The target is an ArsR family transcriptional regulator from bacteria, and the sequence used here may be one domain of it. Proteins of this family are typically small DNA-binding repressors, many of which respond to metal ions.

Target sequence: MVSGNLPFVGTYGSLEAAGPVLDALGDPTRRVILETLRRGGPCSVSTLAGQVPVSRPAISQHLKVLGAVGLVRHESRGTRNIYRIHRTGLDELRDWLDQFWGDALEAYADHIRRTEDRTVPGRPDVRTEEERDEH

The binder is a 73-residue minibinder built from three helices, and it serves as the first reference.

Starting binder sequence: SREERRVRAMREFAGRALEMLASIPRARMSSEDAKEMLYLMYLVGREQVRRRFGSRRLEEAAREAYEEVSAAL

A model of the two together, with the target as the first chain:
């Protein structure tokens, strides 16, 4: 952890793991390709080119990016590759988010325990801790 | 009050978490897409706040943090 302000980050080096999947999903053309595969089932680049308004080389490049993060997979069928949805990337992103929030909320709970154990009984509280005298 | 301190801390902790999520690279992503992605990631956090603490005020604090971070995108 480079910063001391986010203590849960040090147990959790996975922001880099989420970035590639989020980047892949950030492109609207890639989202259209994924929806086309979901709706129509497995198909070739030629079939996608008939349904998505970009060139065949562009579709091939998008499929490469989606494959690298586990959102599609392909297999050879004769002289063509047939592409289909693969959910590994989405499952990994959801697992990462569950862990991320779990760690953040544990840090919150730890913070509350520490500050409430240090509160001196009988001293009047103000509404913000940053505006009070040092405790 | 104890409850007010807990609510304020939740807003601070959820806000920092959401700022980290918003900082993940979003090449080629429009502002509208970035906000939608952040919202979906926030919903996972909202569910965990509800499950762990069962407090409407803590959920509201997390929502306010989301609204602040989202408005800055």
């Amino acid at each position: 952890m480079v910063s001391g302000n986010l203590p849960f980050v040090g147990t959790y080096g996975s922001l880099e793991a989420a970035g590639p999947v989020l980047d892949a999903l950030g492109d609207p053309t890639r989202r259209v390709i994924l929806e086309t595969l979901r709706r129509g089932g497995p198909c070739s680049v030629s079939t996608l080119a008939g349904q998505v308004p970009v060139s065949r080389p562009a579709i091939s490049q998008h499929l490469k990016v989606l494959g690298a993060v586990g959102l599609v997979r392909h297999e050879s069928r004769g002289t063509r590759n047939i592409y289909r949805i693969h959910r590994t990337g989405l499952d990994e992103l959801r697992d990462w988010l569950d862990q991320f929030w779990g760690d953040a909320l544990e840090a919150y709970a730890d913070h509350i325990r520490r500050t409430e154990d240090r509160t001196v009984p009988g001293r009047p509280d103000v509404r913000t801790e940053e505006e009070r005298d040092e405790h | 009050s104890r409850e007010e301190r807990r609510v304020r801390a939740m807003r601070e902790f959820a806000g920092r978490a959401l700022e980290m999520l918003a900082s993940i690279p979003r090449a080629r992503m429009s502002s509208e897409d970035a906000k939608e992605m952040l919202y979906l990631m926030y919903l996972v956090g909202r569910e965990q706040v509800r499950r762990r603490f069962g407090s409407r005020r803590l959920e509201e604090a997390a929502r306010e943090a989301y609204e602040e971070v989202s408005a800055a995108l």

The site is mostly helical, made of two stretches of the target, one running from L15 to R31 and the other from R94 to E116. It mixes greasy and aromatic surface (L22, L97, F100, W101, L105, Y108) with charged residues, notably the acids D23, D98, E106 and E116. In the starting model, helix 1 of the binder lies along much of this surface, and helix 2 covers L97, W101 and L105. Every structure here is a model, and every verdict on binding is a prediction from a score of the modelled interface, not a measurement. Each candidate is compared with the reference, the best design so far.

The first candidate carries V49L + L58F. Predicted affinity class for the pair: essentially unaltered, so the reference stays. Binder residue 49, on helix 2, packs against the target's L105 as valine but makes only marginal contact as leucine. Residue 58, on helix 3, goes the other way, since the larger phenylalanine now packs on the target's Y108. The binder's R52 also loses a side-chain hydrogen bond to the backbone of G102. Gains and losses may simply offset each other.

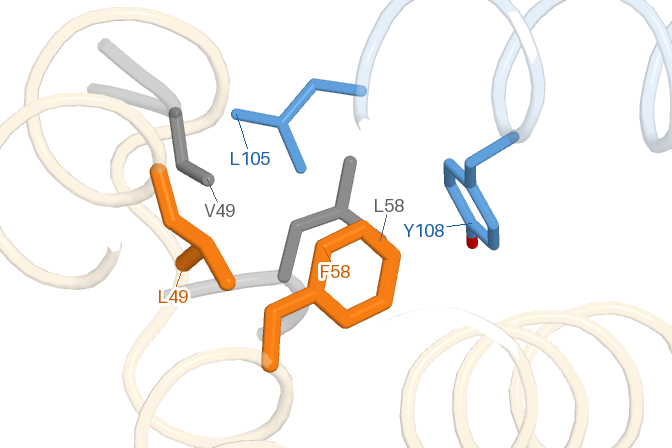
V49L and L58F in close-up, with the old side chains gray, the new ones orange, and the target's L105 and Y108 blue. Throughout, dashed lines are the polar contacts of just the one model drawn; the text follows the consensus of the predictions, so the two can differ.

Next comes R16A + R26E, both on helix 1. The interaction between the target and this variant is predicted to be about unaffected, and the reference stays. R16 packs on the target's L6, and alanine is too short to keep any steady contact. E26 sits near the target's D23, a pairing of like charges, though the backbone at 26 now hydrogen-bonds to D23. The binder's R2 also gains a salt bridge with E116, which may help balance the account.

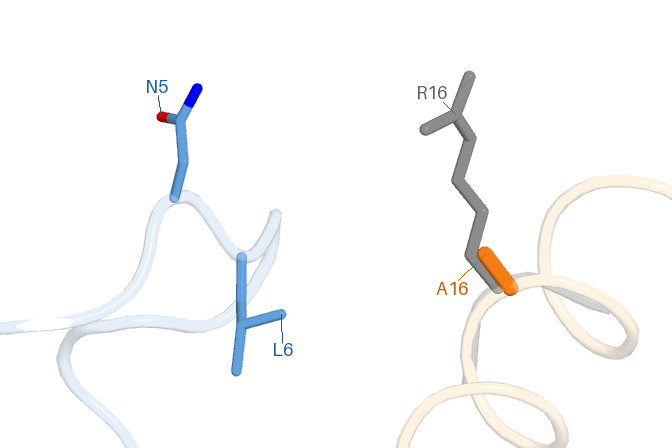
R16A in close-up, with the target's N5 and L6.

The next candidate combines R16E + V44P. Entry note: this variant is predicted to bind the target about as tightly as the reference, which is kept. E16 only grazes the target around L6. On helix 2, V44 packs on the target's R94, L97, D98 and W101, while proline keeps only slight contact with D98 and W101, and the neighbouring E47 loses its salt bridge to R94. So much lost contact would suggest a penalty, and the contacts do not explain why none is predicted.

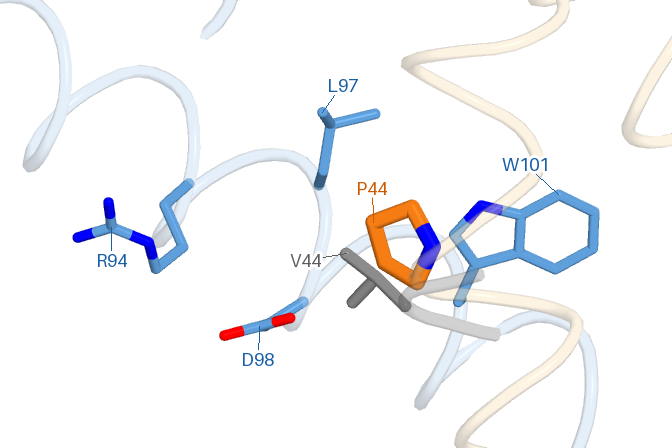
V44P in close-up, with the target's R94, L97, D98 and W101.

R28A + M29K follows, at the end of helix 1 and in the loop after it. Introducing the pair is predicted to leave affinity for the target about unchanged, and the reference stands. In this reference R28 has no steady contact with the target, so alanine has little to give up. M29 packs on the target's G26, and lysine loses that. A single small contact at the rim may count for little.

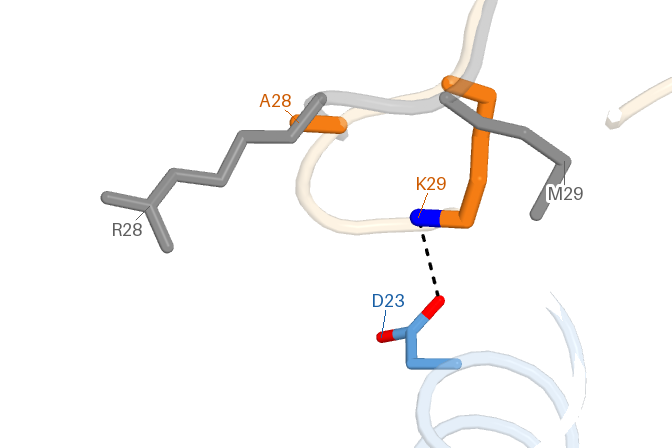
R28A and M29K in close-up, with the old binder laid onto the new pose and the target's D23 shown.

Now D33S + L58Y, on helices 2 and 3. Predicted affinity class: improved, and the candidate becomes the new reference. D33 only brushes the target's G26, whereas the side chain of S33 hydrogen-bonds to that residue's backbone. Y58 still makes only light contact with the target's Y108, and R52 again loses its bond to the backbone of G102. The new hydrogen bond from a small polar side chain is a plausible source of the gain, but the two edits arrive together and neither can be credited alone.

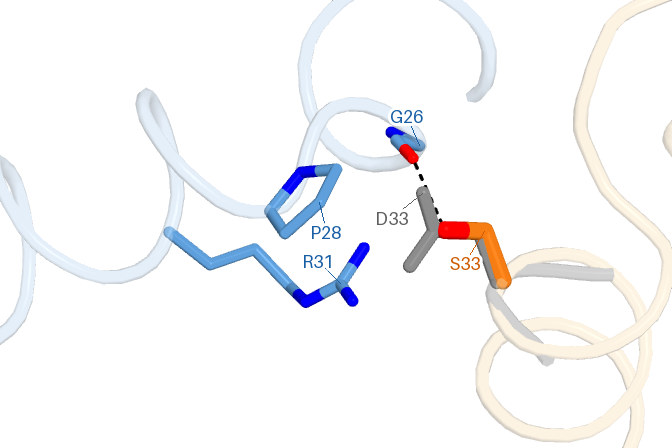
D33S in close-up, with the old binder laid onto the new pose and the target's G26, P28 and R31 shown.

R2H + M41V is tried on the new reference. The interaction between the target and this variant is predicted to suffer badly, and the reference is kept. R2, near the start of helix 1, packs on the target's E116, and histidine barely reaches it. V41, on helix 2, still packs on the target's L97 and keeps its backbone hydrogen bond to W101. Elsewhere the binder's L21 loses W101, I24 loses L22, and R28 loses a salt bridge with D23, although R26 gains one there. Swapping a charged side chain for a shorter, weakly charged one beside an acid may contribute, but the pair cannot be separated.

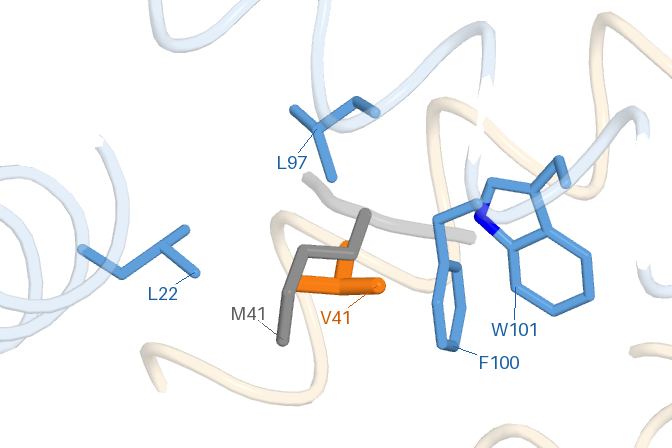
M41V in close-up, with the target's L22, L97, F100 and W101.

The next candidate is F13Y + R56E. Entry note: it is predicted to bind the target about as tightly as the reference, which stays. F13, on helix 1, packs on the target's A107, Y108 and H111. Tyrosine keeps all three and adds a hydrogen bond to H111. Position 56, on helix 3, has no steady contact before or after. The extra bond brings no visible predicted gain, perhaps because the aromatic ring already does most of what this spot offers.

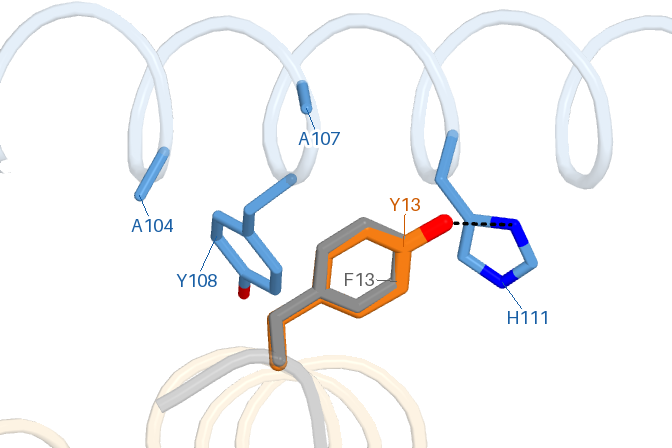
F13Y in close-up, with the target's A104, A107, Y108 and H111.

P25A + R56E comes next. Introducing the pair is predicted to increase affinity for the target, and this candidate becomes the reference. Neither position touches the target in either form, so any effect must be indirect. Nearby on helix 1, the side chain of R28 gains a hydrogen bond to the backbone of the target's G19 and packs on G19 and L22, while I24 lets go of L15 and L22. Alanine suits a helix better than proline does, which may let this end of helix 1 settle differently. R56E made no visible difference beside F13Y, a hint in favour of P25A but not proof.

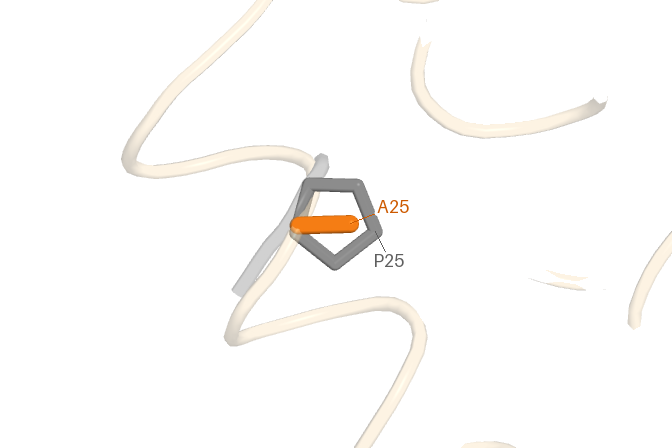
P25A in close-up, with no target residue near enough to be drawn.

On this reference, L21I + R28K is tried, both on helix 1. Predicted affinity class: heavily compromised, and the reference stays. L21 packs on the target's W96, F100 and W101, while isoleucine keeps only F100. K28 retains the salt bridge with the target's D23 but loses the hydrogen bond to the backbone of G19 and the packing on G19 and L22. S33 also drops its bond to G26. Charge alone, then, may not replace arginine here, though L21I shares the blame.

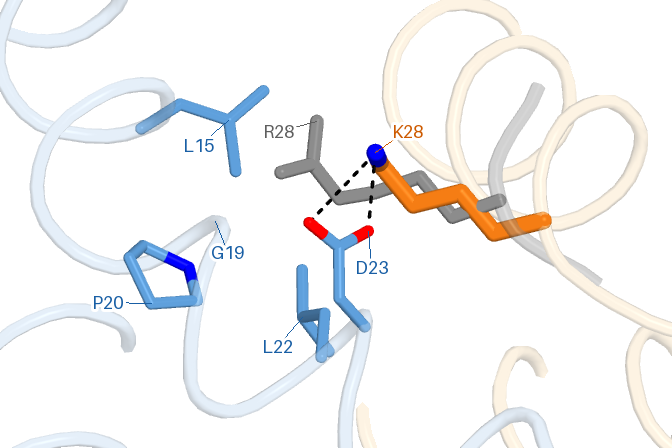
R28K in close-up, with the target's L15, G19, P20, L22 and D23.

R6K + Q48L follows. The interaction between the target and this variant is predicted to be about unaffected, and the reference is kept. On helix 1, K6 preserves everything R6 does: the backbone hydrogen bond to the target's Y108, the packing on I112 and the salt bridge with E116. On helix 2, L48 still packs on the target's W101 but gives up the hydrogen bonds to D98. Lysine keeps the positive charge, and the greasy contact with W101 may matter more than the lost polar ones.

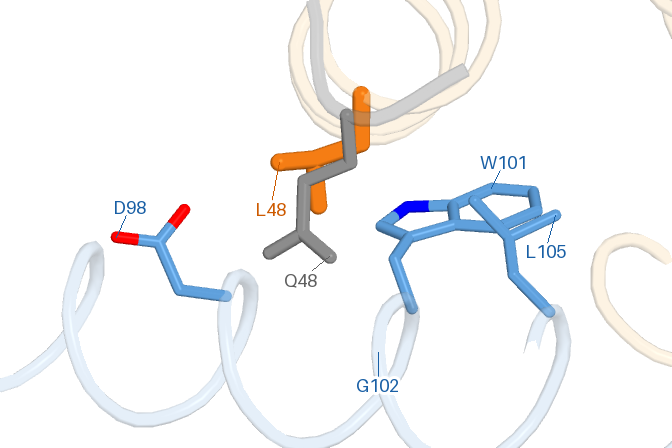
Q48L in close-up, with the target's D98, W101, G102 and L105.

Next is R5E + F13V, both on helix 1. Entry note: this variant is predicted to bind the target about as tightly as the reference, which stays. R5 makes a salt bridge with the target's D133, and glutamate, carrying the opposite charge, loses it. V13 still packs on Y108 and picks up A104, but no longer reaches A107 or H111. The contacts shrink with no clear predicted cost, and they do not say why.

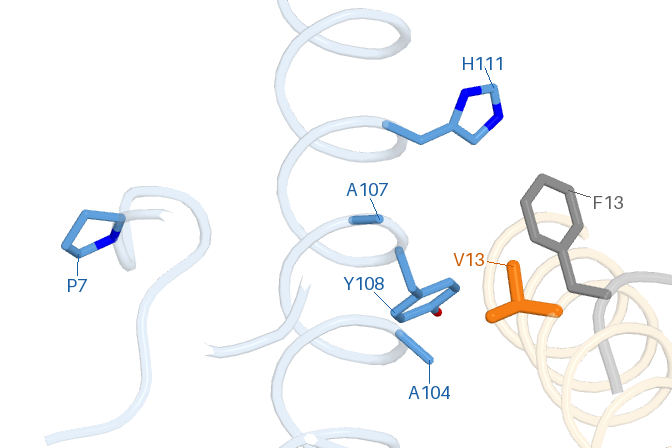
F13V in close-up, with the target's P7, A104, A107, Y108 and H111.

R16Q + R28D returns to two familiar positions on helix 1. Introducing the pair is predicted to decrease affinity for the target sharply, and the reference remains. Q16 gains packing on the target's L6. D28 loses the bond to the backbone of G19, the packing on G19 and L22, and the salt bridge, and now sets a negative charge close to the target's D23. Repulsion between like charges is a reasonable suspect, though the edits were made together.

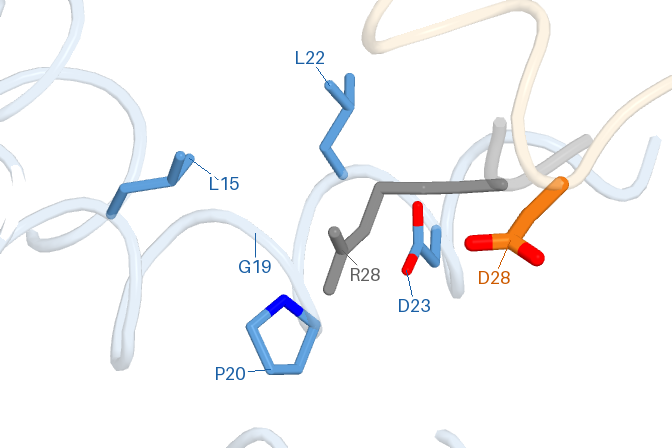
R28D in close-up, with the target's L15, G19, P20, L22 and D23.

F13E + E36D is next. Predicted affinity class: essentially unaltered, so the reference holds. E13 keeps its packing on the target's Y108 but loses A107 and H111. On helix 2, D36 keeps the salt bridge that E36 makes with the target's R31, as a side chain of the same charge can. Y58 trades packing on Y108 for a hydrogen bond to it. Why so large a change of chemistry at 13 is tolerated is not clear from the contacts.

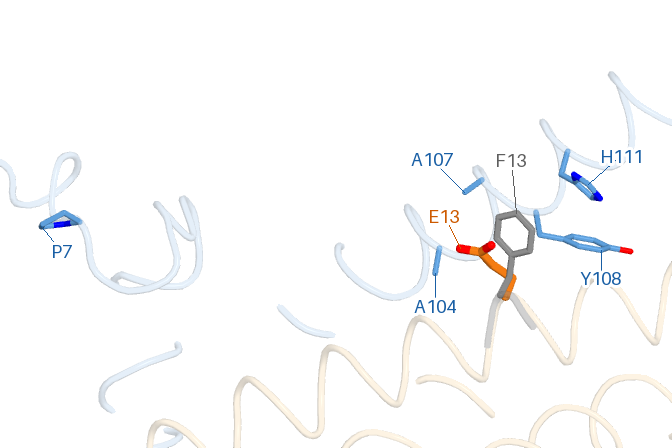
F13E in close-up, with the target's P7, A104, A107, Y108 and H111.

L18Y + E19Q, neighbours on helix 1, come next. The interaction between the target and this variant is predicted to be about unaffected, and the reference is kept. Y18 packs on the target's W101 as L18 does, and residue 19 has no steady contact in either form. Some contacts do slip elsewhere, including the backbone hydrogen bond from M41 to W101. Both leucine and tyrosine offer W101 a sizeable nonpolar surface, which may be enough.

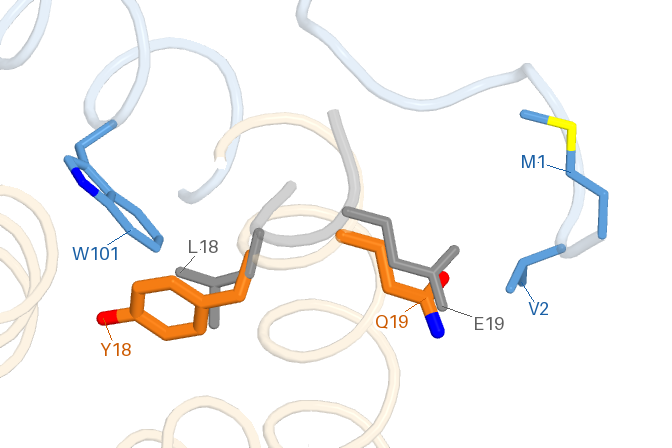
L18Y and E19Q in close-up, with the target's M1, V2 and W101.

M20Q + Y58L follows. Entry note: this variant is predicted to bind the target about as tightly as the reference, which stays. M20, on helix 1, packs on the target's F8 and F100, and glutamine keeps only F100. Position 58 returns to its original leucine and makes only light contact with the target's Y108. Both spots lose a little, and these may be peripheral contacts.

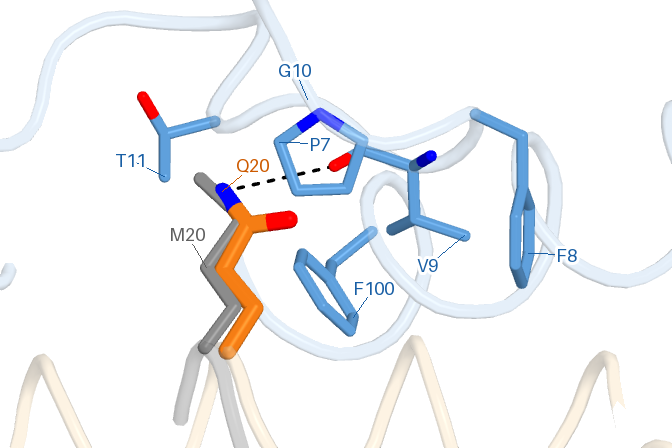
M20Q in close-up, with the target's P7, F8, V9, G10, T11 and F100.

R16N + A17S is another helix 1 pair. Introducing it is predicted to leave affinity for the target about unchanged, and the reference stands. Residue 16 has no steady contact as arginine or as asparagine. S17 packs on the target's F100 and W101 just as A17 does. Serine is nearly as small as alanine, so it plausibly fits the same space.

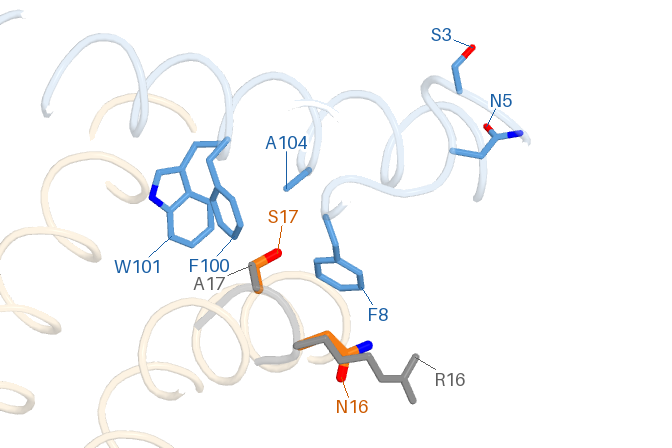
R16N and A17S in close-up, with the target's S3, N5, F8, F100, W101 and A104.

A9M + Q48L is tried next. Predicted affinity class: essentially unaltered, and the reference is kept. On helix 1, the longer M9 packs on the target's Y108 and also on H111 and I112. On helix 2, L48 again keeps W101 and loses the hydrogen bonds to D98. The binder's R52 now sits near the target's R113, a like-charge pairing. Added greasy contact may be offset by these polar costs.

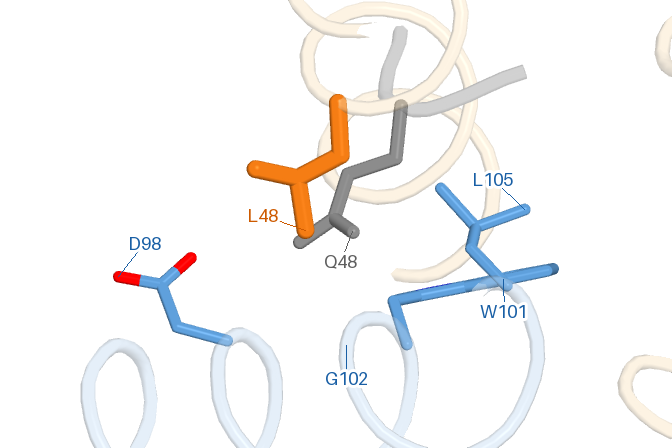
Q48L, here alongside A9M, in close-up with the target's D98, W101, G102 and L105.

The last candidate is R28Q + V44I. The interaction between the target and this variant is predicted to suffer, and the reference stays. I44 packs on the target's R94, L97 and W101 exactly as V44 does. Q28 keeps only the packing on L22, losing G19 and the salt bridge with D23. Glutamine is uncharged, so it cannot pair with that acid, and this makes R28Q the likelier cause, though not a proven one.

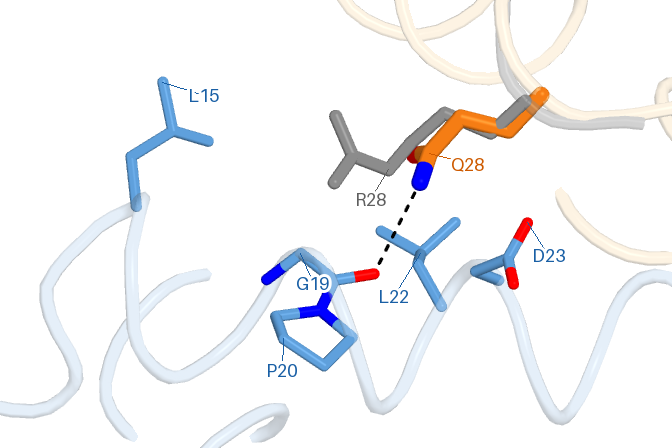
R28Q in close-up, with the target's L15, G19, P20, L22 and D23.

The overall best is therefore the reference set by P25A + R56E, which also carries D33S + L58Y. It is predicted to bind far better than the starting design.

Final binder sequence: SREERRVRAMREFAGRALEMLASIARARMSSESAKEMLYLMYLVGREQVRRRFGSERYEEAAREAYEEVSAAL

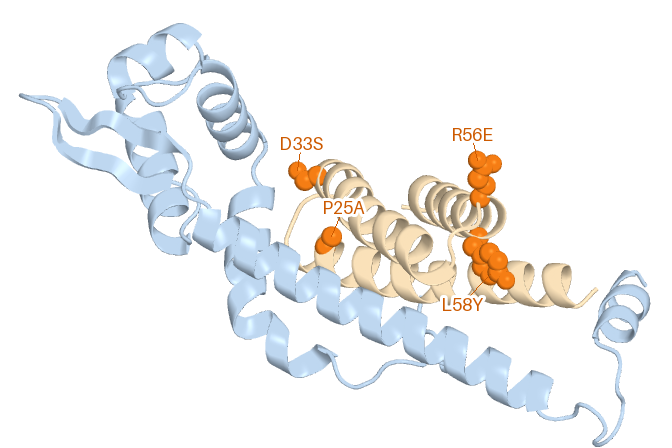
The whole final complex, with the target pale blue, the binder pale orange, and the side chains that differ from the start as orange spheres.

What, then, do the predictions favor against this target? The clearest position is 28, at the end of helix 1. Once R28 is engaged with the target's G19, L22 and D23, lysine, aspartate and glutamine there all come with predicted losses, each beside a second edit. Alanine cost nothing in the starting design, but there R28 had no steady contact to lose. The predictions favor a long, positively charged side chain that can also hydrogen-bond, and they warn against a negative one. That warning belongs to position 28, since R26E, also close to D23, was tolerated.

Three further preferences are more tentative. At 33, a small polar serine able to bond to the backbone of the target's G26 looks better than aspartate, although it arrived with L58Y. Position 58 itself accepts leucine, phenylalanine or tyrosine without a clear preference. At 25, alanine looks better than proline despite touching nothing, a reminder that a residue can matter through its neighbours. At 2 and 21, the safer choices are arginine facing the target's E116 and leucine against W96, F100 and W101. Their replacements came with large predicted losses, but M41V and R28K were present too.

Other positions are forgiving. Position 13 takes tyrosine, valine or glutamate, and 48 takes leucine twice, all with little predicted change. At 16, alanine, glutamate and asparagine pass, and glutamine fell only beside R28D. Greasy side chains facing the target's W101, L105 and Y108 make up much of the modelled contact, yet single trims there often cost little. The sensible course is to protect R28 first, keep helix 1 free of proline near it, treat R2 and L21 with care, and spend bolder edits on the tolerant positions.